The target is a DUF982 domain-containing protein from the Rhizobium/Agrobacterium group.

Target sequence: MDMKIWDHPVTLEMYGHGHYRIVTSAKEASKVLNNEWPIRHGIFYEKALEMCRSALKGTVEPEESRLQFLKAAEEADIQIVSH

Starting minibinder sequence: SKEERERRKKTILLFLPVLASLLLHIAKNYDDEEKADKVIDFINEILKLADEHGAKVFVENGEKLKNLIKEFGMYDKKVEKLIKEYLKLAKKFQ

The two are predicted to dock like this:
Amino acid sequence: MDMKIWDHPVTLEMYGHGHYRIVTSAKEASKVLNNEWPIRHGIFYEKALEMCRSALKGTVEPEESRLQFLKAAEEADIQIVSH
Amino acid sequence: SKEERERRKKTILLFLPVLASLLLHIAKNYDDEEKADKVIDFINEILKLADEHGAKVFVENGEKLKNLIKEFGMYDKKVEKLIKEYLKLAKKFQ
């Protein structure tokens, strides 16, 4: 599997109204950041995109993309349900 | 209503651990990315629909999820255990 799977899922409550999204990989995180994210800017938003891209290329560990994704979620005021 | 929204949230939170475990297991253990993505997408669609329509979504889609995974050849021993756990939870809402 070339999705760059994380050891622990991240579950988000999107848009503050019970839209739950389970994210388990750099591939899924990249999709969520590009297609479902409430903001299109921010230091951690940009770093998360970069780290997901790098994880998919195999130049960083998948866990690095997970850590930056969590920081991007905090930056965007998205509730992290579990991680 | 506000009470209905909180009840839906409470119900969704009961199913999240088993669905997250199932999703992670399939993503980690099967190389067919297209089929794995379809299962992952269906699991997240179930969560979206449950927010919109309530606990009945988990009941109505349990066999469909099981059958999709079986069709794709992903119904291993761990998946079977997780699906049984899901279906047991879903019975509480029938």

All structures and binding effects described here are predicted by computation, and none has been measured.

## Candidate 1: D51G

D51G removes the side chain of an aspartate on binder helix 2 that rests against target G18. Relative to the starting design, which is the first baseline, it is predicted to strongly favor complex formation. G51 only grazes G18, while binder N44 gains packing on target I22 and binder L16 loses contact with target Y20. A carboxylate held against this loop without a charged partner may have been costly to desolvate. D51G is carried forward.

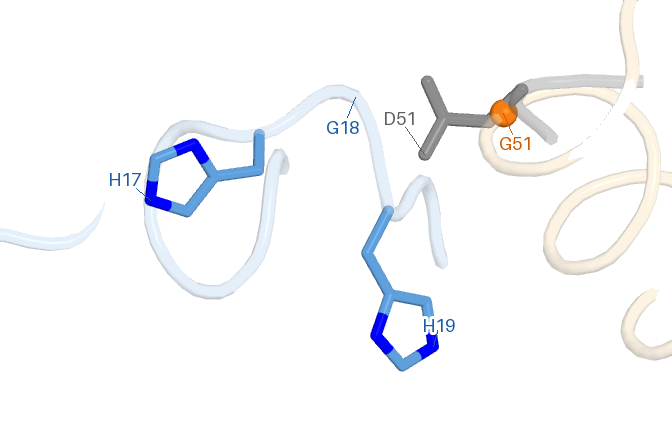
D51G beside target H17, G18 and H19, with the old side chain in gray, the new residue in orange and target residues in blue. Throughout, dashed lines are the polar contacts of just the one model drawn; the text follows the consensus of the predictions, so the two can differ.

## Candidate 2: I12K

I12K places a lysine on binder helix 1, where isoleucine packs against target Y20. The binder bearing it is predicted to underperform the baseline. K12 instead touches target G18 and hydrogen-bonds to its backbone, and binder L16 and N44 both lose packing on target I22. The new bond probably does not repay the cost of bringing a long, charged side chain into this site. I12 stays.

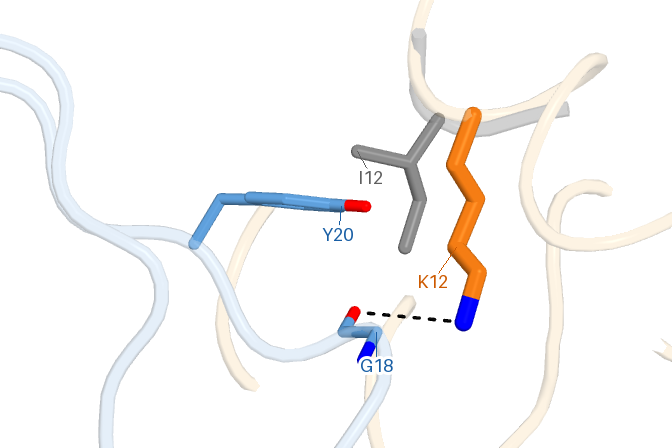
I12K with target G18 and Y20.

## Candidate 3: A20I

A20I enlarges a helix 1 alanine that lies against target I22. With this substitution, modelled binding holds steady. Binder I20 reaches target P9 as well as I22, but the salt bridge from binder K28 to target D7 disappears. There appears to be room for more hydrophobic bulk here, without a net benefit, and the baseline is unchanged.

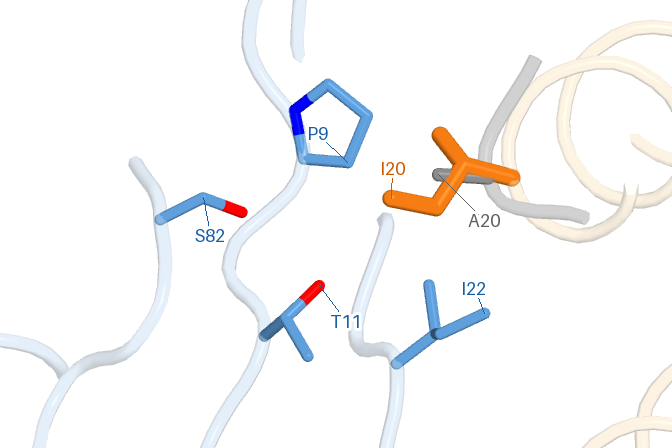
A20I among target P9, T11, I22 and S82.

## Candidate 4: D37W

D37W replaces a helix 2 aspartate that touches target M3, forms a salt bridge with target K27 and sits near the like charge of target E28. The variant's predicted affinity is similar to the baseline's. W37 lies across target M3, K27, E28 and K31. Broader packing and relief of repulsion may roughly offset the lost salt bridge. The substitution is not kept.

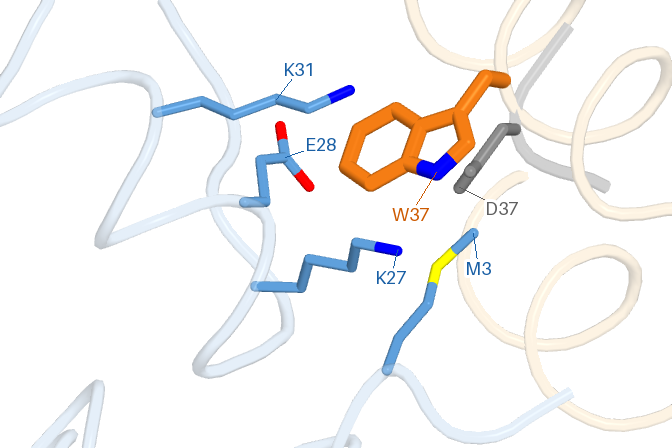
D37W with target M3, K27, E28 and K31.

## Candidate 5: I40Y/N44Q

I40Y/N44Q alters two helix 2 residues: I40 contacts target M3 and E28, while N44 contacts target R21 and I22 and hydrogen-bonds to the I22 backbone. Applied to this binder, the pair is predicted to be neutral for binding. Y40 packs against target I22 and E28 and bonds to the I22 backbone, and Q44 bonds to the backbone of target Y20 and I22. The added hydrogen bonds may only balance packing lost elsewhere, including that of binder K48 on target H19. Neither substitution is retained.

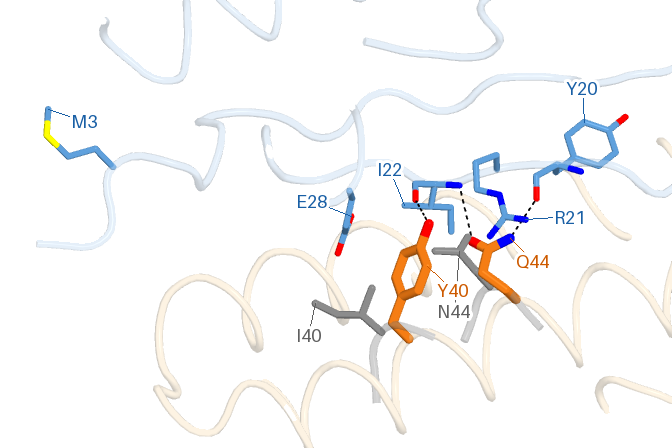
I40Y/N44Q with target M3, Y20, R21, I22 and E28.

## Candidate 6: L47W

L47W introduces tryptophan on helix 2, where leucine sits against the target strand residues Y20 and I22. Relative to the baseline, it is predicted to strongly disfavor complex formation. W47 touches the same residues, so the contacts alone do not explain the drop. The rigid indole may be too large for a space that suits leucine. L47 stays.

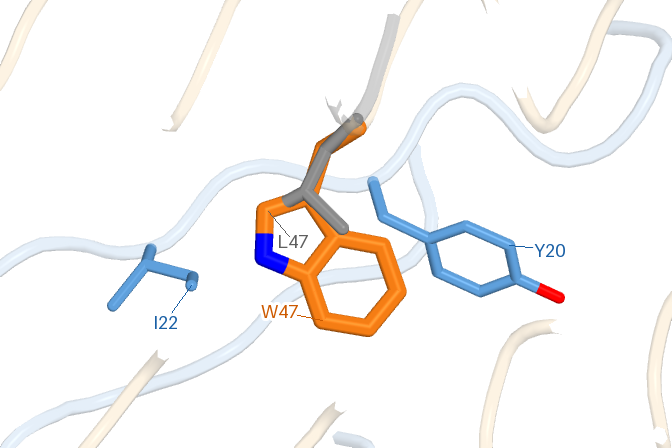
L47W against target Y20 and I22.

## Candidate 7: L24A/D37G

L24A/D37G trims both helices. On helix 1, L24 contacts target P9 and T24; on helix 2, D37 touches target M3 and pairs with target K27 near E28. In the predictions, this binder performs like the baseline. A24 keeps the P9 contact, G37 has no stable partner, and binder K28 trades its salt bridge with target D7 for a bond to that residue's backbone. Neither original side chain seems essential, although opposing effects could be cancelling. The pair is set aside.

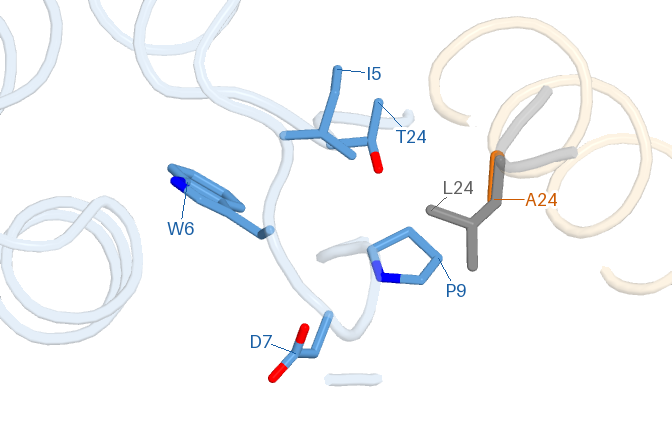
L24A with target I5, W6, D7, P9 and T24.

## Candidate 8: N44Q

N44Q, now alone, lengthens the helix 2 amide that contacts target R21 and I22 and bonds to the I22 backbone. With it, computed binding weakens. Q44 preserves those interactions, though binder K28 loses its salt bridge to target D7. The longer, more flexible side chain may pay more to make the same bond, a cost that I40Y apparently offsets in candidate 5. N44 is retained.

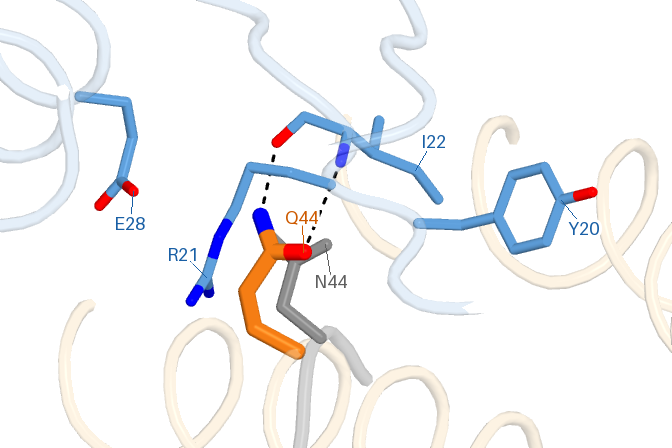
N44Q beside target Y20, R21, I22 and E28.

## Candidate 9: A36M

A36M extends a helix 2 alanine that scarcely reaches target M3. Predicted affinity for this variant is close to that of the baseline. M36 now packs against M3, while binder L23 loses target T24 and binder N44 loses its packing on target I22. Contact with the target's probably mobile N-terminus may be worth little. The baseline stands.

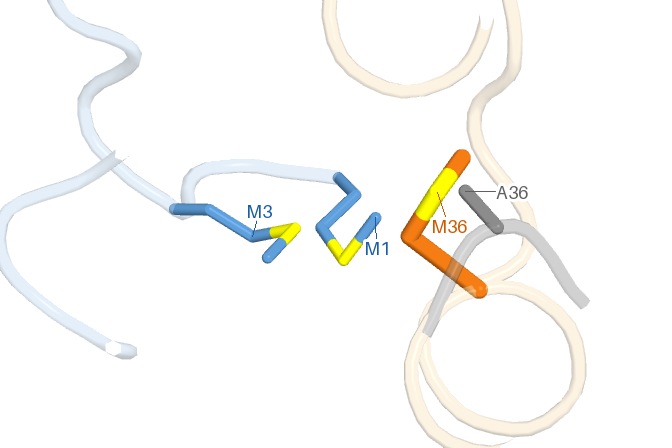
A36M near target M1 and M3.

## Candidate 10: K48D

K48D reverses the charge of a helix 2 residue that leans on target H19. The substitution is predicted to be detrimental to binding. D48 still touches H19 and adds a hydrogen bond to it, so no lost contact accounts for the result. Together with D51G, it suggests that carboxylates are poorly accommodated beside this target loop. K48 stays.

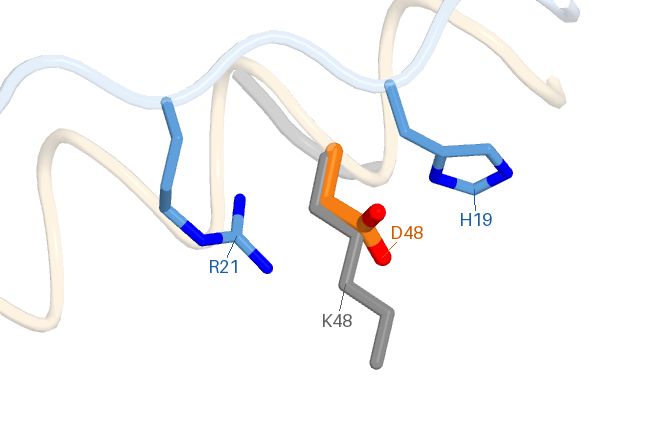
K48D with target H19 and R21.

## Candidate 11: L13V

L13V shortens a helix 1 leucine that only brushes target V81 in the baseline. In the model, it seems to leave complex formation unaffected. V13 makes marginal contact with target Y20, binder K9 gains target H17 and G18, and binder L16 shifts from target I22 to Y20. Position 13 is probably peripheral enough to tolerate a smaller aliphatic residue. L13V is not adopted.

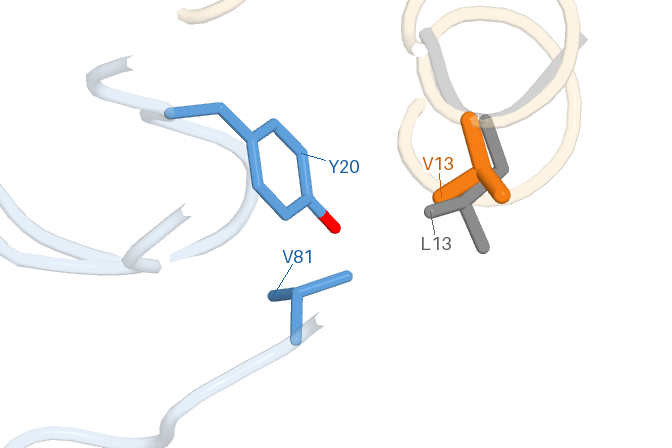
L13V with target Y20 and V81.

## Candidate 12: Y30F

Y30F removes the hydroxyl from a binder loop tyrosine in faint contact with target M1. The resulting binder is expected to perform like the baseline. F30 makes no persistent contact with the target, which suggests that the hydroxyl contributes little to the interface. Y30 remains.

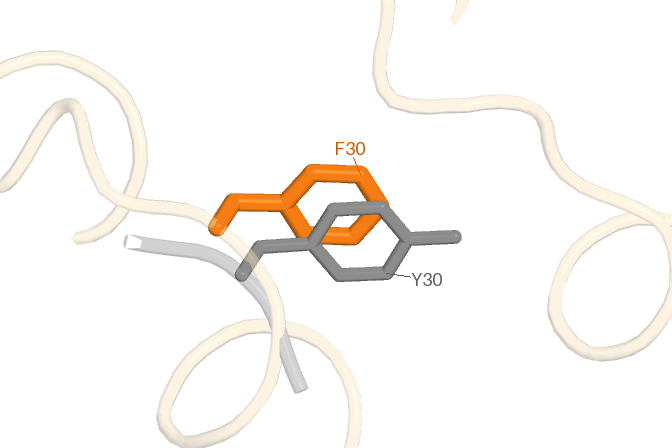
Y30F, with no target residue near enough to be drawn.

## Candidate 13: R5M/I12R

R5M/I12R changes two helix 1 residues: R5, which grazes target H17, and I12, which rests on target Y20. With the pair, predicted binding weakens sharply. M5 has no lasting target contact, R12 only skims target G18 and Y20, and binder L16 and N44 lose packing on target I22. The resemblance to I12K points to a long cation at position 12 as a liability, but a contribution from R5M cannot be excluded. Both are discarded.

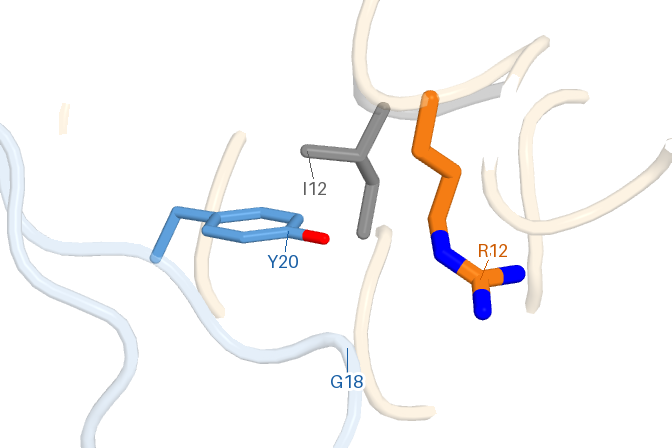
I12R beside target G18 and Y20.

## Candidate 14: L16Y/A36M

L16Y/A36M replaces L16, which packs from helix 1 onto target T11 and I22, and A36, which lies at the fringe of target M3. The variant's computed affinity is lower than the baseline's. Y16 leaves the leucine's partners to touch and hydrogen-bond to target S82, while M36 again meets M3. Because A36M alone is neutral, L16Y is the likely cause, presumably through lost nonpolar packing on the target strands. The pair is not kept.

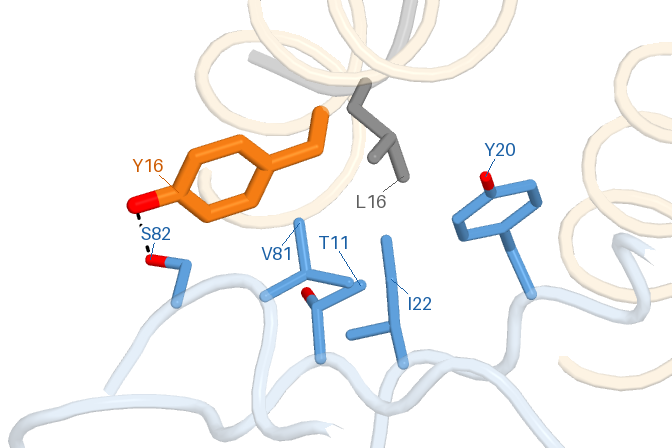
L16Y among target T11, Y20, I22, V81 and S82.

## Candidate 15: L23A

L23A truncates a helix 1 leucine that lies on target I22 and T24. Applied to this binder, it is predicted to be beneficial for binding. A23 hardly reaches either residue, but binder L16 gains target Y20, and binder D37 is no longer close to the like charge of target E28. Less bulk here may let the helices settle more favorably on the target. L23A joins D51G in the baseline.

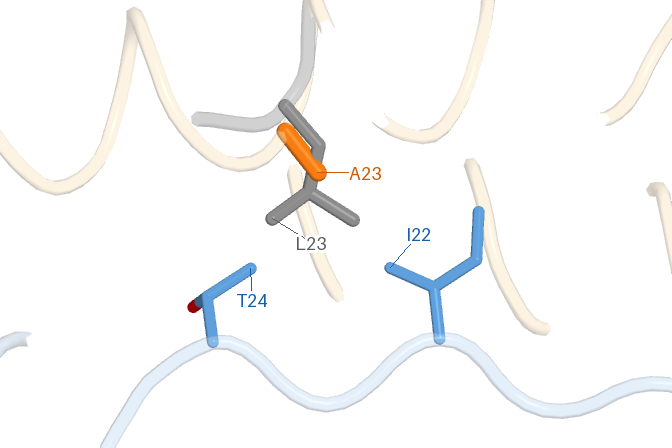
L23A with target I22 and T24.

## Candidate 16: I12S/L24A

I12S/L24A shrinks two helix 1 residues, I12 against target Y20 and L24 against target T24. Relative to the updated baseline, the pair is predicted to favor complex formation. S12 keeps the Y20 contact and A24 meets target P9. Binder K9 gains target G18, and binder K28 exchanges its salt bridge with target D7 for packing and a backbone hydrogen bond, while binder L47 and K48 lose target Y20 and H19, respectively. Smaller side chains may seat helix 1 better, though neither substitution can be credited separately. Both are carried forward.

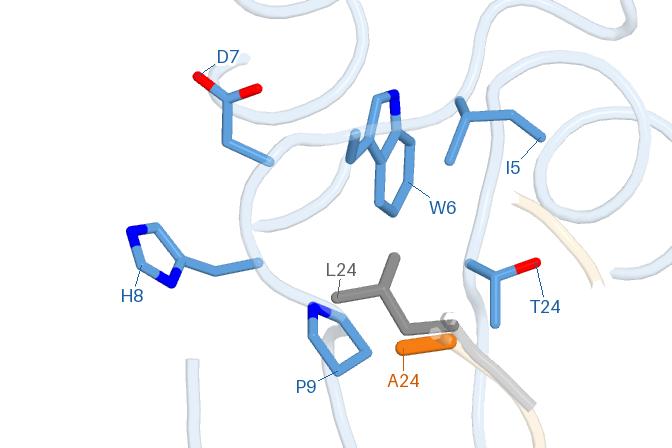
L24A near target I5, W6, D7, H8, P9 and T24.

## Candidate 17: L13I

L13I swaps a helix 1 leucine, now packed against target Y20, for its isomer. The binder bearing it is predicted to match the baseline. I13 keeps the Y20 contact, although binder L16 loses target I22. As with valine, the exact shape of this aliphatic side chain seems to matter little. L13 stays.

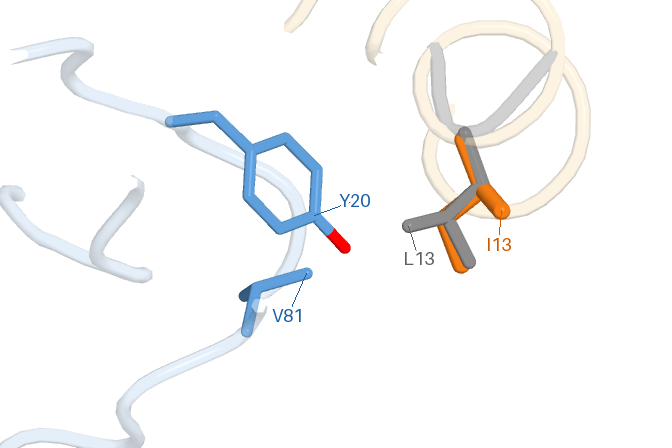
L13I with target Y20 and V81.

## Candidate 18: E33D

E33D shortens an acidic helix 2 residue that touches target M3. With this substitution, modelled binding is essentially unchanged. D33 retains both the charge and the M3 contact, which probably explains the tolerance. It is not adopted.

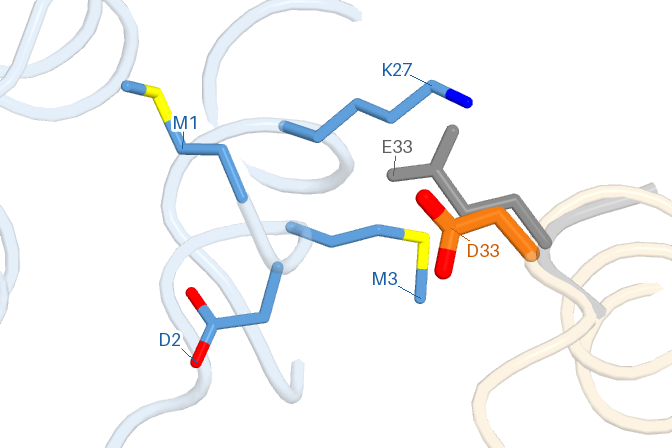
E33D with target M1, D2, M3 and K27.

## Final design and target preferences

The best design overall is candidate 16, which carries I12S/L23A/L24A/D51G and is predicted to bind far better than the starting design.

Final sequence: SKEERERRKKTSLLFLPVLASLAAHIAKNYDDEEKADKVIDFINEILKLAGEHGAKVFVENGEKLKNLIKEFGMYDKKVEKLIKEYLKLAKKFQ

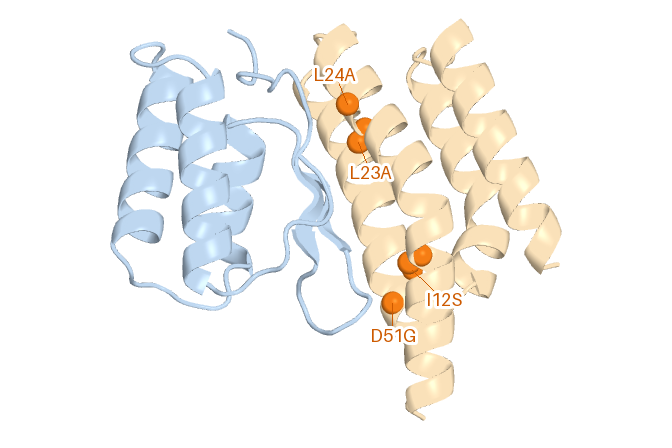
The final complex, with the target in pale blue, the binder in pale orange and the I12S/L23A/L24A/D51G positions as orange spheres.

The predictions favor a binder that covers the target strand residues T11, Y20 and I22 with moderately sized aliphatic side chains. Binder L16 and L47 are central, supported by the more tolerant L13 and A20. Asparagine is preferred at binder position 44, where it hydrogen-bonds to the target I22 backbone and to target E28. Around this core, binder K9 and D37 form salt bridges with target E13 and K27, respectively, though the latter pairing appears replaceable. Binder A27 and K28 cover target I5, and K28 also bonds to the target D7 backbone.

Elsewhere the predictions favor small binder residues: glycine at 51, alanine at 23, and serine at 12 together with alanine at 24. They disfavor tryptophan at 47, aspartate at 48 or 51 beside the target G18–H19 loop, lysine and probably arginine at 12, and probably tyrosine at 16. The substitutions tried at binder positions 30, 33, 36 and 37 bring no predicted gain. On this target, avoiding excess bulk and poorly placed charge appears to matter more than adding contacts.